The surface this binder covers combines a beta-strand edge, a neighbouring helix with a hydrophobic face, and a fringe of charged side chains. It belongs to a radical SAM protein from Eubacteriales, and the sequence used may be just one of its domains.

Target: MTDQWGRTIDYLRVSVTDRCNLRCRYCMPRGVELCSHSDTLRYEELLRVCAAAVALGVTRFKITGGEPLVRRDCAAFLARLKALPGVEQVTLTTNALLLSQCLDELAGAGVDGINISLDTLDPERYRRITGFDGGAVEQVLTALDDCVRRGIRTKINAVLLPETRDEPPRLAAGWG

Starting minibinder, 80 residues: EYFKAELPFINNGETVEIEADSPEEVFKKVFEKALDNGGIAAFNLKLDNKPAFIIISPDDDDDDDERSRVVLAERDKKLQ

The two are predicted to dock like this:
């Protein structure tokens, strides 16, 4: 779909779950934990939805959620999405805690890029921000290295918080 | 009536509801609304009250969340 100014609607971001294996402060701004979630669309229903969007000119998809990799069979869904005629790009945004164990499947699915959320290299700050064990920082960095070694386009996303505003230079230096 | 799209931010804060018998018809209507709104629409697409949150837009190289990005140029220099 192209408007009269040449703008083409060709990008679609879809959340496949609102569940997450982290409790990040910036995802819960009121400090209230979500107590329940509605069921989400089944993958087959999502694929119908995505195919409808492709028929209307969407070619680029970004899969998100809370944490998409906590939903079972996410890599298989990505493979089916990438295989739809007309789809040119499928990317994934993840906190990477489950990434290394899914990476073979994600590579086989033809994922065009992975955005890794990592706000700090300091294990103690990581624990304070995410509510998860700080040893996970090394796990995330290992997953990042694995993505780079496989030739997958990889980006790091960091949220600037008062306690991490000096982290972006360190993240670039420490990931080397 | 299989599909419903709820668009809470497209009409100056008023929620617009779109119902259709197929996801194809929902997207046609949502795309028309998006064209009147800079090519962008954010909505909950529901089937039998099961939602998926979806954003369509004309162009996006990167995340459009409030998160900032680590500068990737320094990594590329180290990998040379």
């Amino acid at each position: 779909m192209t408007d009269q100014w040449g703008r083409t609607i060709d990008y679609l971001r879809v959340s496949v779950t609102d569940r997450c294996n982290l409790r990040c402060r910036y995802c819960m701004p009121r400090g209230v934990e979500l107590c329940s979630h509605s069921d989400t669309l089944r993958y087959e229903e999502l694929l119908r939805v995505c195919a409808a969007a492709v028929a209307l000119g969407v070619t680029r998809f970004k899969i998100t959620g809370g944490e998409p990799l906590v939903r079972r069979d996410c890599a298989a869904f990505l493979a089916r999405l990438k295989a739809l005629p007309g789809v040119e790009q499928v990317t994934l945004t993840t906190n990477a805690l489950l990434l290394s164990q899914c990476l073979d499947e994600l590579a086989g699915a033809g994922v065009d890029g992975i955005n890794i959320s990592l706000d700090t290299l300091d294990p103690e700050r990581y624990r304070r921000i995410t509510g998860f064990d700080g040893g996970a920082v090394e796990q995330v960095l290992t997953a990042l290295d694995d993505c780079v070694r496989r030739g997958i386009r990889t980006k790091i996303n960091a949220v600037l918080l008062p306690e991490t505003r000096d982290e972006p230079p360190r993240l670039a230096a420490g990931w080397g | 009536e299989y599909f419903k799209a709820e668009l809470p931010f497209i009409n100056n804060g008023e929620t617009v509801e779109i119902e259709a018998d197929s996801p194809e018809e929902v997207f046609k209507k949502v795309f028309e609304k998006a064209l009147d709104n800079g090519g962008i629409a954010a909505f909950n697409l529901k089937l039998d009250n099961k939602p998926a949150f979806i954003i369509i837009s004309p162009d996006d190289d990167d995340d459009d969340d409030e998160r900032s990005r680590v500068v990737l140029a320094e990594r590329d220099k180290k990998l040379q």

The binder's fourth strand pairs with the target strand running from Asp10 to Ser15, while its first helix rests against target Arg48, Val49, Ala52 and Leu56. All structures and binding effects here, however plausible, are computed predictions and have not been measured. Each design makes one substitution in the incumbent, the best design so far, and is compared with it.

## Design 1: I54V

Binder Ile54, on the fourth strand, packs against target Leu12 and Val14. If we swap in I54V, does the binder hold onto the target any differently?

Prediction: Yes, its hold is far weaker, and the starting design stays. No reliable bound arrangement emerges. Valine is one carbon smaller, so it may fill this hydrophobic site too poorly.

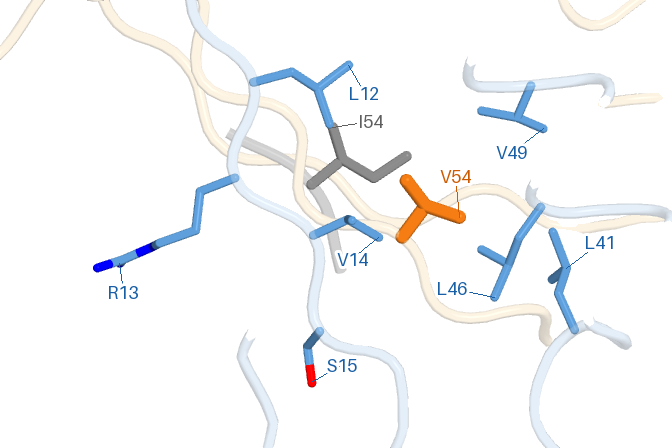
I54V laid onto the earlier pose, with the old side chain gray, the new one orange, and target residues including Leu12, Val14 and Val49 blue. Each close-up shows one of several predicted models, with close polar atoms joined by dashes; the text follows the consensus of the predictions, so the two can differ.

## Design 2: F53D

Next along that strand, binder Phe53 shares a backbone hydrogen bond with target Ser15. Is F53D a neutral change as far as binding goes?

Prediction: No, it is severely detrimental and is dropped. The binder can no longer be placed with confidence. Aspartate has the same backbone groups, but it is charged and a poor strand former, so it plausibly unsettles the pairing strand.

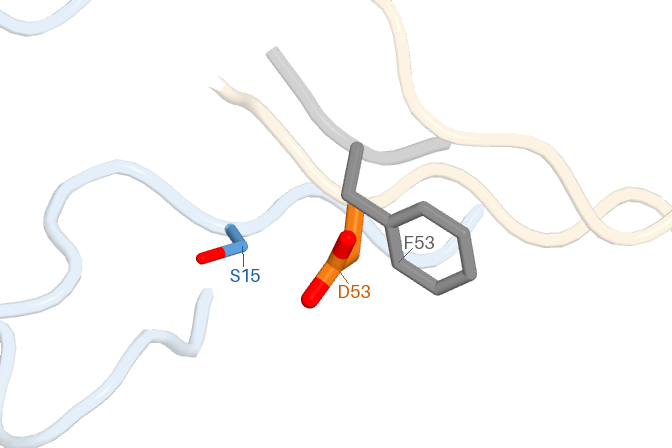
F53D beside target Ser15.

## Design 3: N49K

Binder Asn49 lies in the loop before the fourth strand and has no lasting target contact. If the incumbent acquires N49K, which direction does binding move?

Prediction: Steeply downward, most likely, so asparagine stays. The complex has no dependable pose, and contacts do not explain why. Asparagine adopts turn geometries that lysine takes less readily, which may matter here.

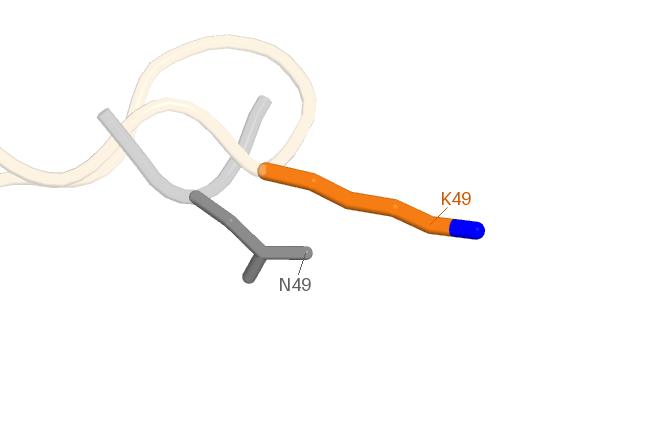
N49K, with no target residue near enough to draw.

## Design 4: S68F

Binder Ser68, in the second helix, only grazes the target stretch from Asn157 to Leu160. Does S68F make this a better binder?

Prediction: No, a much worse one, and it is discarded. No convincing bound pose remains. A phenyl ring may be too bulky for the space where this helix approaches the target.

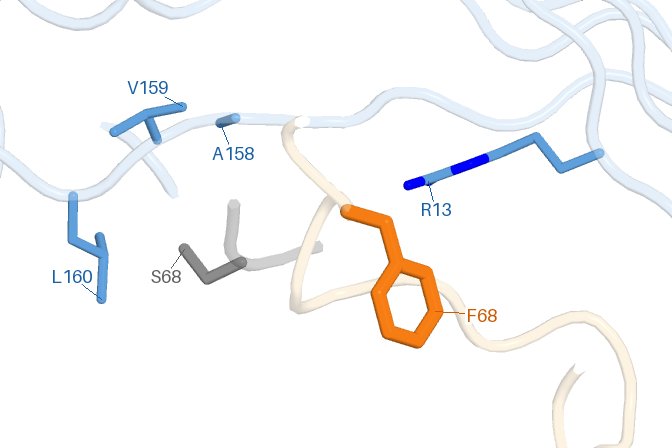
S68F laid onto the earlier pose, with target Arg13, Ala158, Val159 and Leu160.

## Design 5: K50R

Binder Lys50, at the start of the fourth strand, touches target Asp39 and Leu41, forms a salt bridge with Glu45, and sits near the like-charged Arg42. Is K50R favourable or unfavourable for binding?

Prediction: Favourable, and this design becomes the incumbent. Arg50 keeps the salt bridge and the Asp39 contact, touches target Thr40 in place of Leu41, and remains close to Arg42. Its broader guanidinium group may fit this loop better while still complementing the acidic residues.

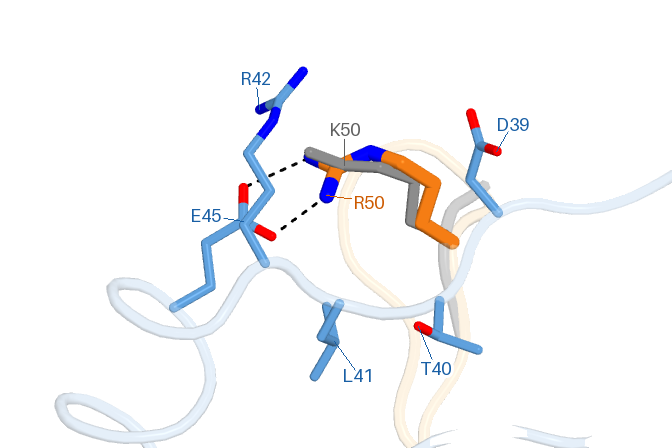
K50R with target Asp39, Thr40, Leu41, Arg42 and Glu45.

## Design 6: I54M

The incumbent, now carrying K50R, still sets Ile54 against target Leu12 and Val14. With I54M swapped in, does its hold on the target change?

Prediction: Yes, it holds on better, and I54M is carried forward. Met54 keeps both contacts and also reaches target Val49. The pose shifts, and binder Arg67 meets target Pro168. A longer, flexible side chain probably bridges the target's strand and helix, which fits the poor showing of the shorter valine.

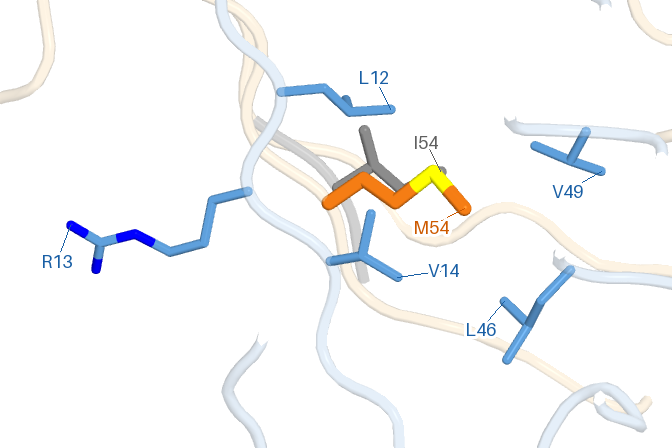
I54M among target Leu12, Arg13, Val14, Leu46 and Val49.

## Design 7: F27M

Binder Phe27, in the first helix, lies against target Leu12, Val49, Ala53 and Leu56. Is F27M neutral for binding?

Prediction: No, it is beneficial, and it joins K50R and I54M in the incumbent. Met27 keeps target Val49 and adds Ala52, giving up the rest. Binder Pro23, Leu35 and Leu45 gain contacts with target Arg48, Met1 and Leu41, respectively. Binder Pro23 and Glu24 ease away from target Ala52, and binder Asp62 loses a salt bridge to target Arg13. Replacing the rigid ring may let the surrounding surfaces settle together more comfortably.

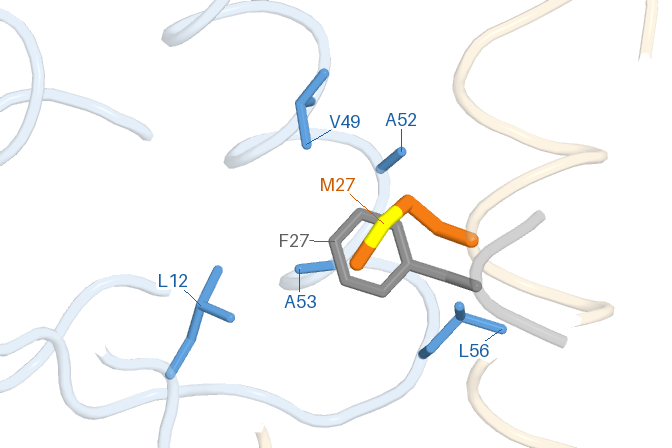
F27M with target Leu12, Val49, Ala52, Ala53 and Leu56.

## Design 8: R75Q

In the incumbent's second helix, Arg75 touches target Leu144 and forms a salt bridge with Asp145. Supposing it acquires R75Q, which way does binding go?

Prediction: Probably nowhere, and the incumbent stands. Gln75 has no persistent target contact, and binder Val70 parts from target Arg170. The salt bridge may be worth little because water competes for both charges.

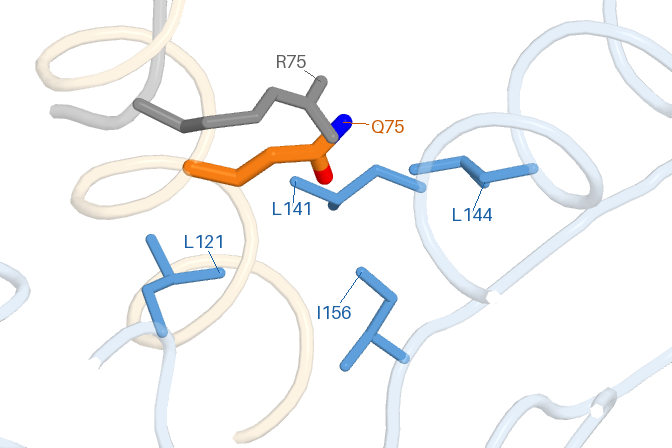
R75Q, with the old binder laid onto the new pose, near target Leu121, Leu141, Leu144 and Ile156.

## Design 9: A73D

Binder Ala73, also in the second helix, makes no regular contact with the target. Does A73D improve the binder?

Prediction: No, it is about the same and is not kept. Asp73 finds no partner either. The pose shifts, and binder Pro51, Asp61 and Ser68 lose polar links to target Thr40, Arg13 and Ile156, respectively, which suggests those links are dispensable.

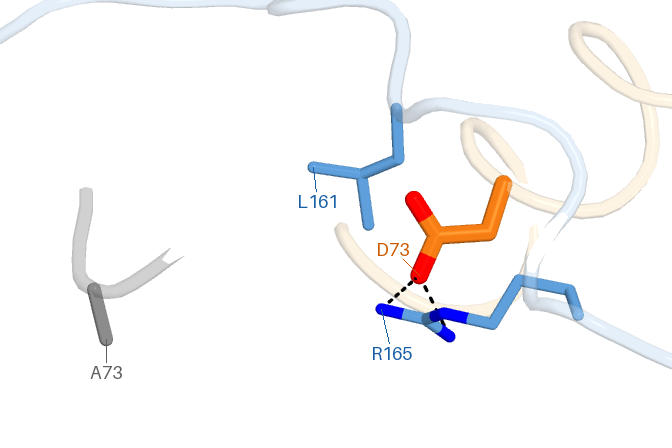
A73D, with the old binder laid onto the new pose, near target Leu161 and Arg165.

## Design 10: D65E

Binder Asp65 sits early in the second helix without a consistent target partner. Does D65E count as favourable or unfavourable?

Prediction: Neither; it looks neutral, and the incumbent remains. Glu65 is likewise unengaged. Binder Asp63 gains contacts with target Lys62, Asn115 and Lys155, while binder Pro51 loses its hydrogen bond to target Thr40. The charge is unchanged, and the rearrangement seems to bring no net benefit.

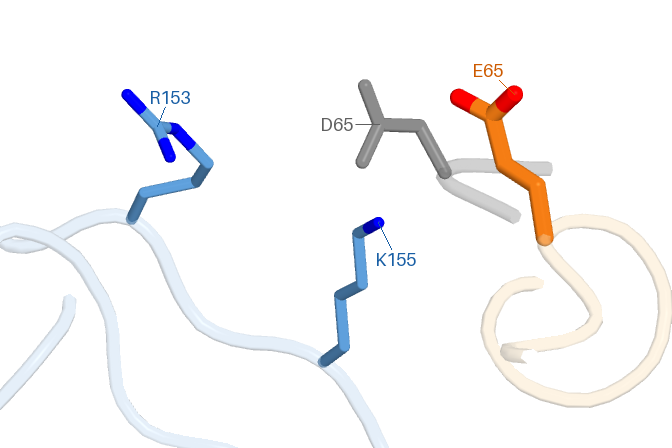
D65E near target Arg153 and Lys155.

## Design 11: K46M

Binder Lys46, on the third strand, has no stable contact with the target. Does swapping in K46M alter the binder's hold?

Prediction: Not really, so lysine stays. Met46 also remains off the target, and binder Val70 loses touch with target Arg170. A hydrophobic side chain presumably offers little without a surface to bury itself against.

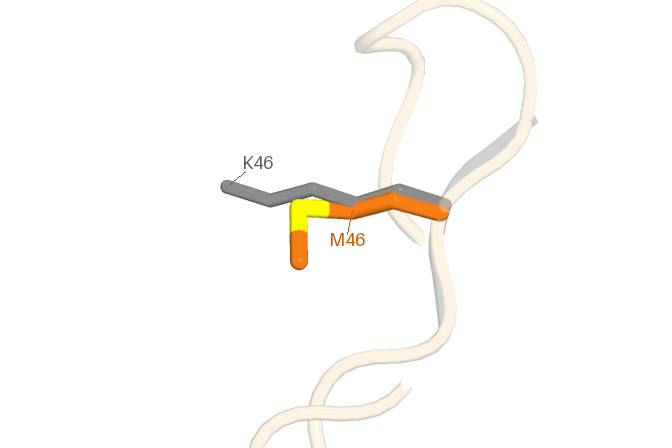
K46M, with no target residue within drawing range.

## Design 12: G39Y

Binder Gly39, in a loop, just brushes target Asp3 and Ile9. Is G39Y a neutral substitution?

Prediction: Yes, neutral, and it is not adopted. Tyr39 packs against both residues, but binder Leu35 loses target Asp3, and binder Val70 loses target Arg170. The ring may simply exchange one contact for another.

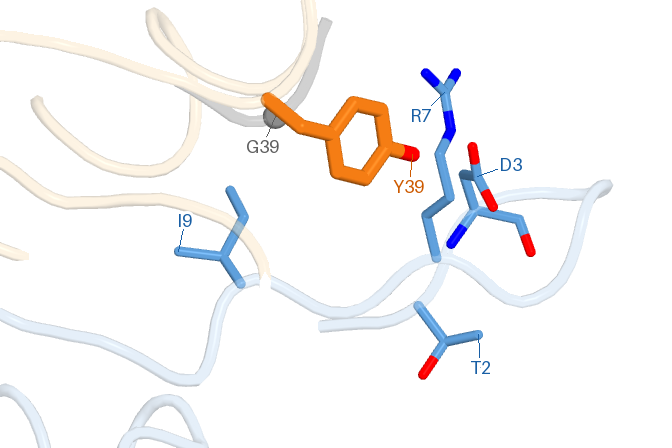
G39Y with target Thr2, Asp3, Arg7 and Ile9.

## Design 13: F31Y

Binder Phe31, in the first helix, nestles among target Met1, Ile9, Leu56 and Val58. If the incumbent takes on F31Y, where does binding move?

Prediction: It probably stays flat, and phenylalanine is retained. Tyr31 hydrogen-bonds to the backbones of target Met1 and Ile9 and keeps the old packing except with Val58. Binder Phe43 and Ile56 gain target Leu12 and Val58, respectively, while binder Val70 leaves target Arg170. The new bonds may only repay the cost of taking the hydroxyl out of water.

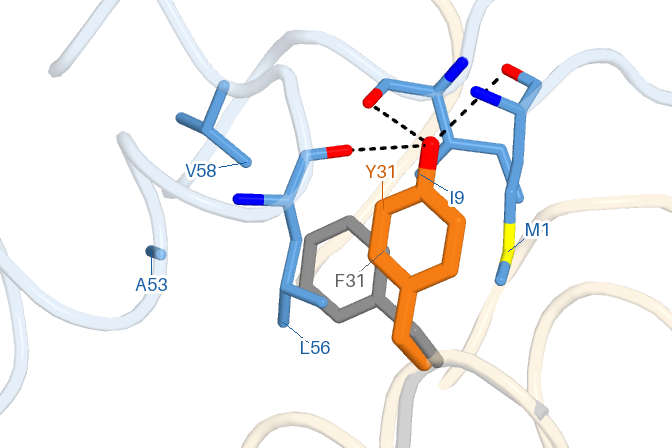
F31Y among target Met1, Ile9, Ala53, Leu56 and Val58.

## Design 14: F53I

Binder Phe53 still pairs through its backbone with target Ser15. Does F53I make for a better binder?

Prediction: No, it is much the same, and the incumbent holds. Ile53 keeps the backbone bond, though binder Asp61 loses its salt bridge to target Arg13. Set beside F53D, this suggests that the position needs a hydrophobic strand former, which need not be aromatic.

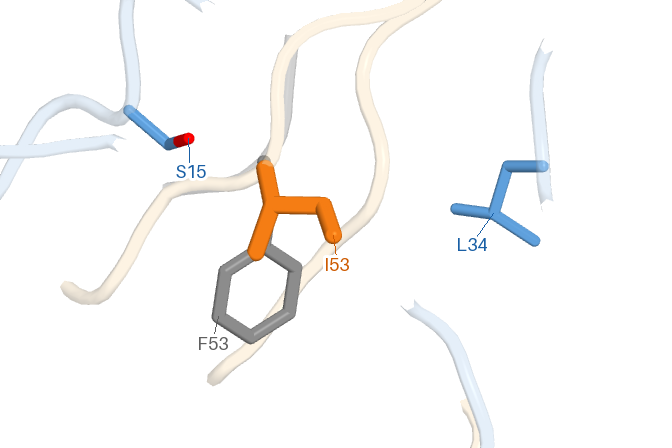
F53I with target Ser15 and Leu34.

## Design 15: E24T

Binder Glu24, in the first helix, makes only glancing contact with target Ala52. Is E24T favourable or unfavourable?

Prediction: Neither, and it is not carried forward. Thr24 skims the same residue. The pose shifts, bringing binder Arg75 onto target Trp175 and separating binder Asp61, Val70 and Val71 from target Arg13, Arg170 and Ile156, respectively. Neither side chain at position 24 seems engaged enough to matter.

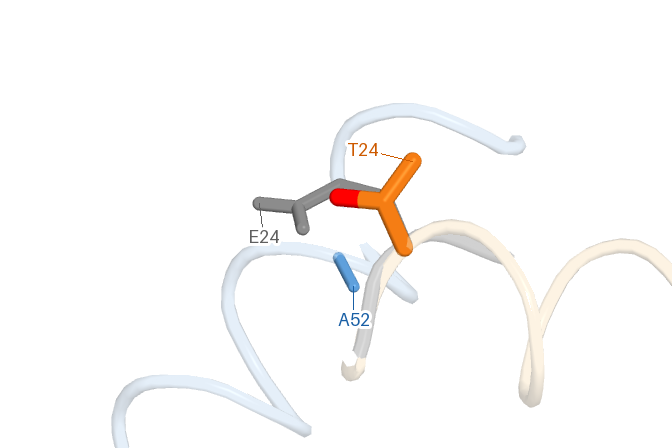
E24T beside target Ala52.

## Design 16: V70E

Binder Val70, in the second helix, rests on target Arg170. If we swap in V70E, does the binder hold on any differently?

Prediction: Not really; the incumbent is unchanged. Glu70 makes no sustained target contact despite its complementary charge, and the bridge from binder Asp61 to target Arg13 disappears. The valine contact is probably minor, since several other neutral designs also lose it.

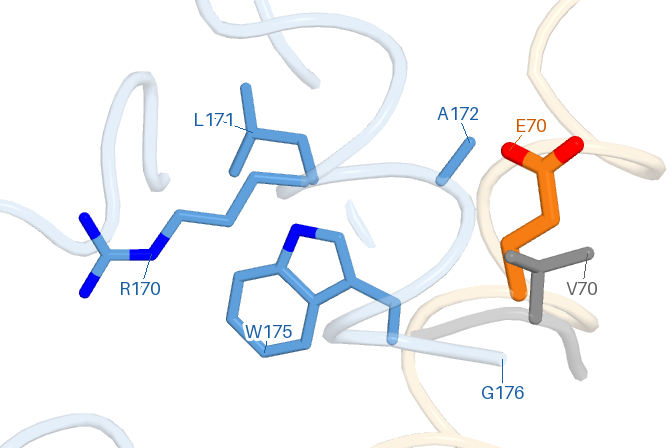
V70E with target Arg170, Leu171, Ala172, Trp175 and Gly176.

## What the target asks of a binder

The best design overall is K50R+I54M+F27M. It is predicted to bind far better than the start, and its interface is modelled with confidence.

Final sequence: EYFKAELPFINNGETVEIEADSPEEVMKKVFEKALDNGGIAAFNLKLDNRPAFMIISPDDDDDDDERSRVVLAERDKKLQ

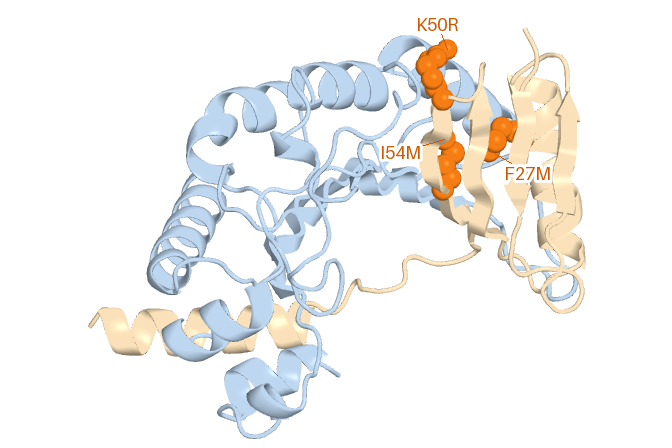
The whole final complex, with the target pale blue, the binder pale orange, and the K50R+I54M+F27M side chains as orange spheres.

The predictions favour a binder whose positions 53, 55 and 57 pair with the backbone of target Asp10 to Ser15. Phenylalanine or isoleucine serves at binder position 53. Position 54 does best with methionine, which reaches target Leu12, Val14 and Val49. On the binder's first helix, flexible methionine is preferred to phenylalanine at 27, while either phenylalanine or tyrosine at 31 covers target Met1, Ile9 and Leu56. At binder position 50, arginine is favoured over lysine opposite target Asp39 and Glu45.

The substitutions tried at binder positions 24, 39, 46, 65, 70, 73 and 75 barely move predicted binding, even when contacts come or go. The changes the predictions warn against are shortening the side chain at 54, putting aspartate at 53, replacing the loop's Asn49 with lysine, and exchanging the small Ser68 for a bulky ring.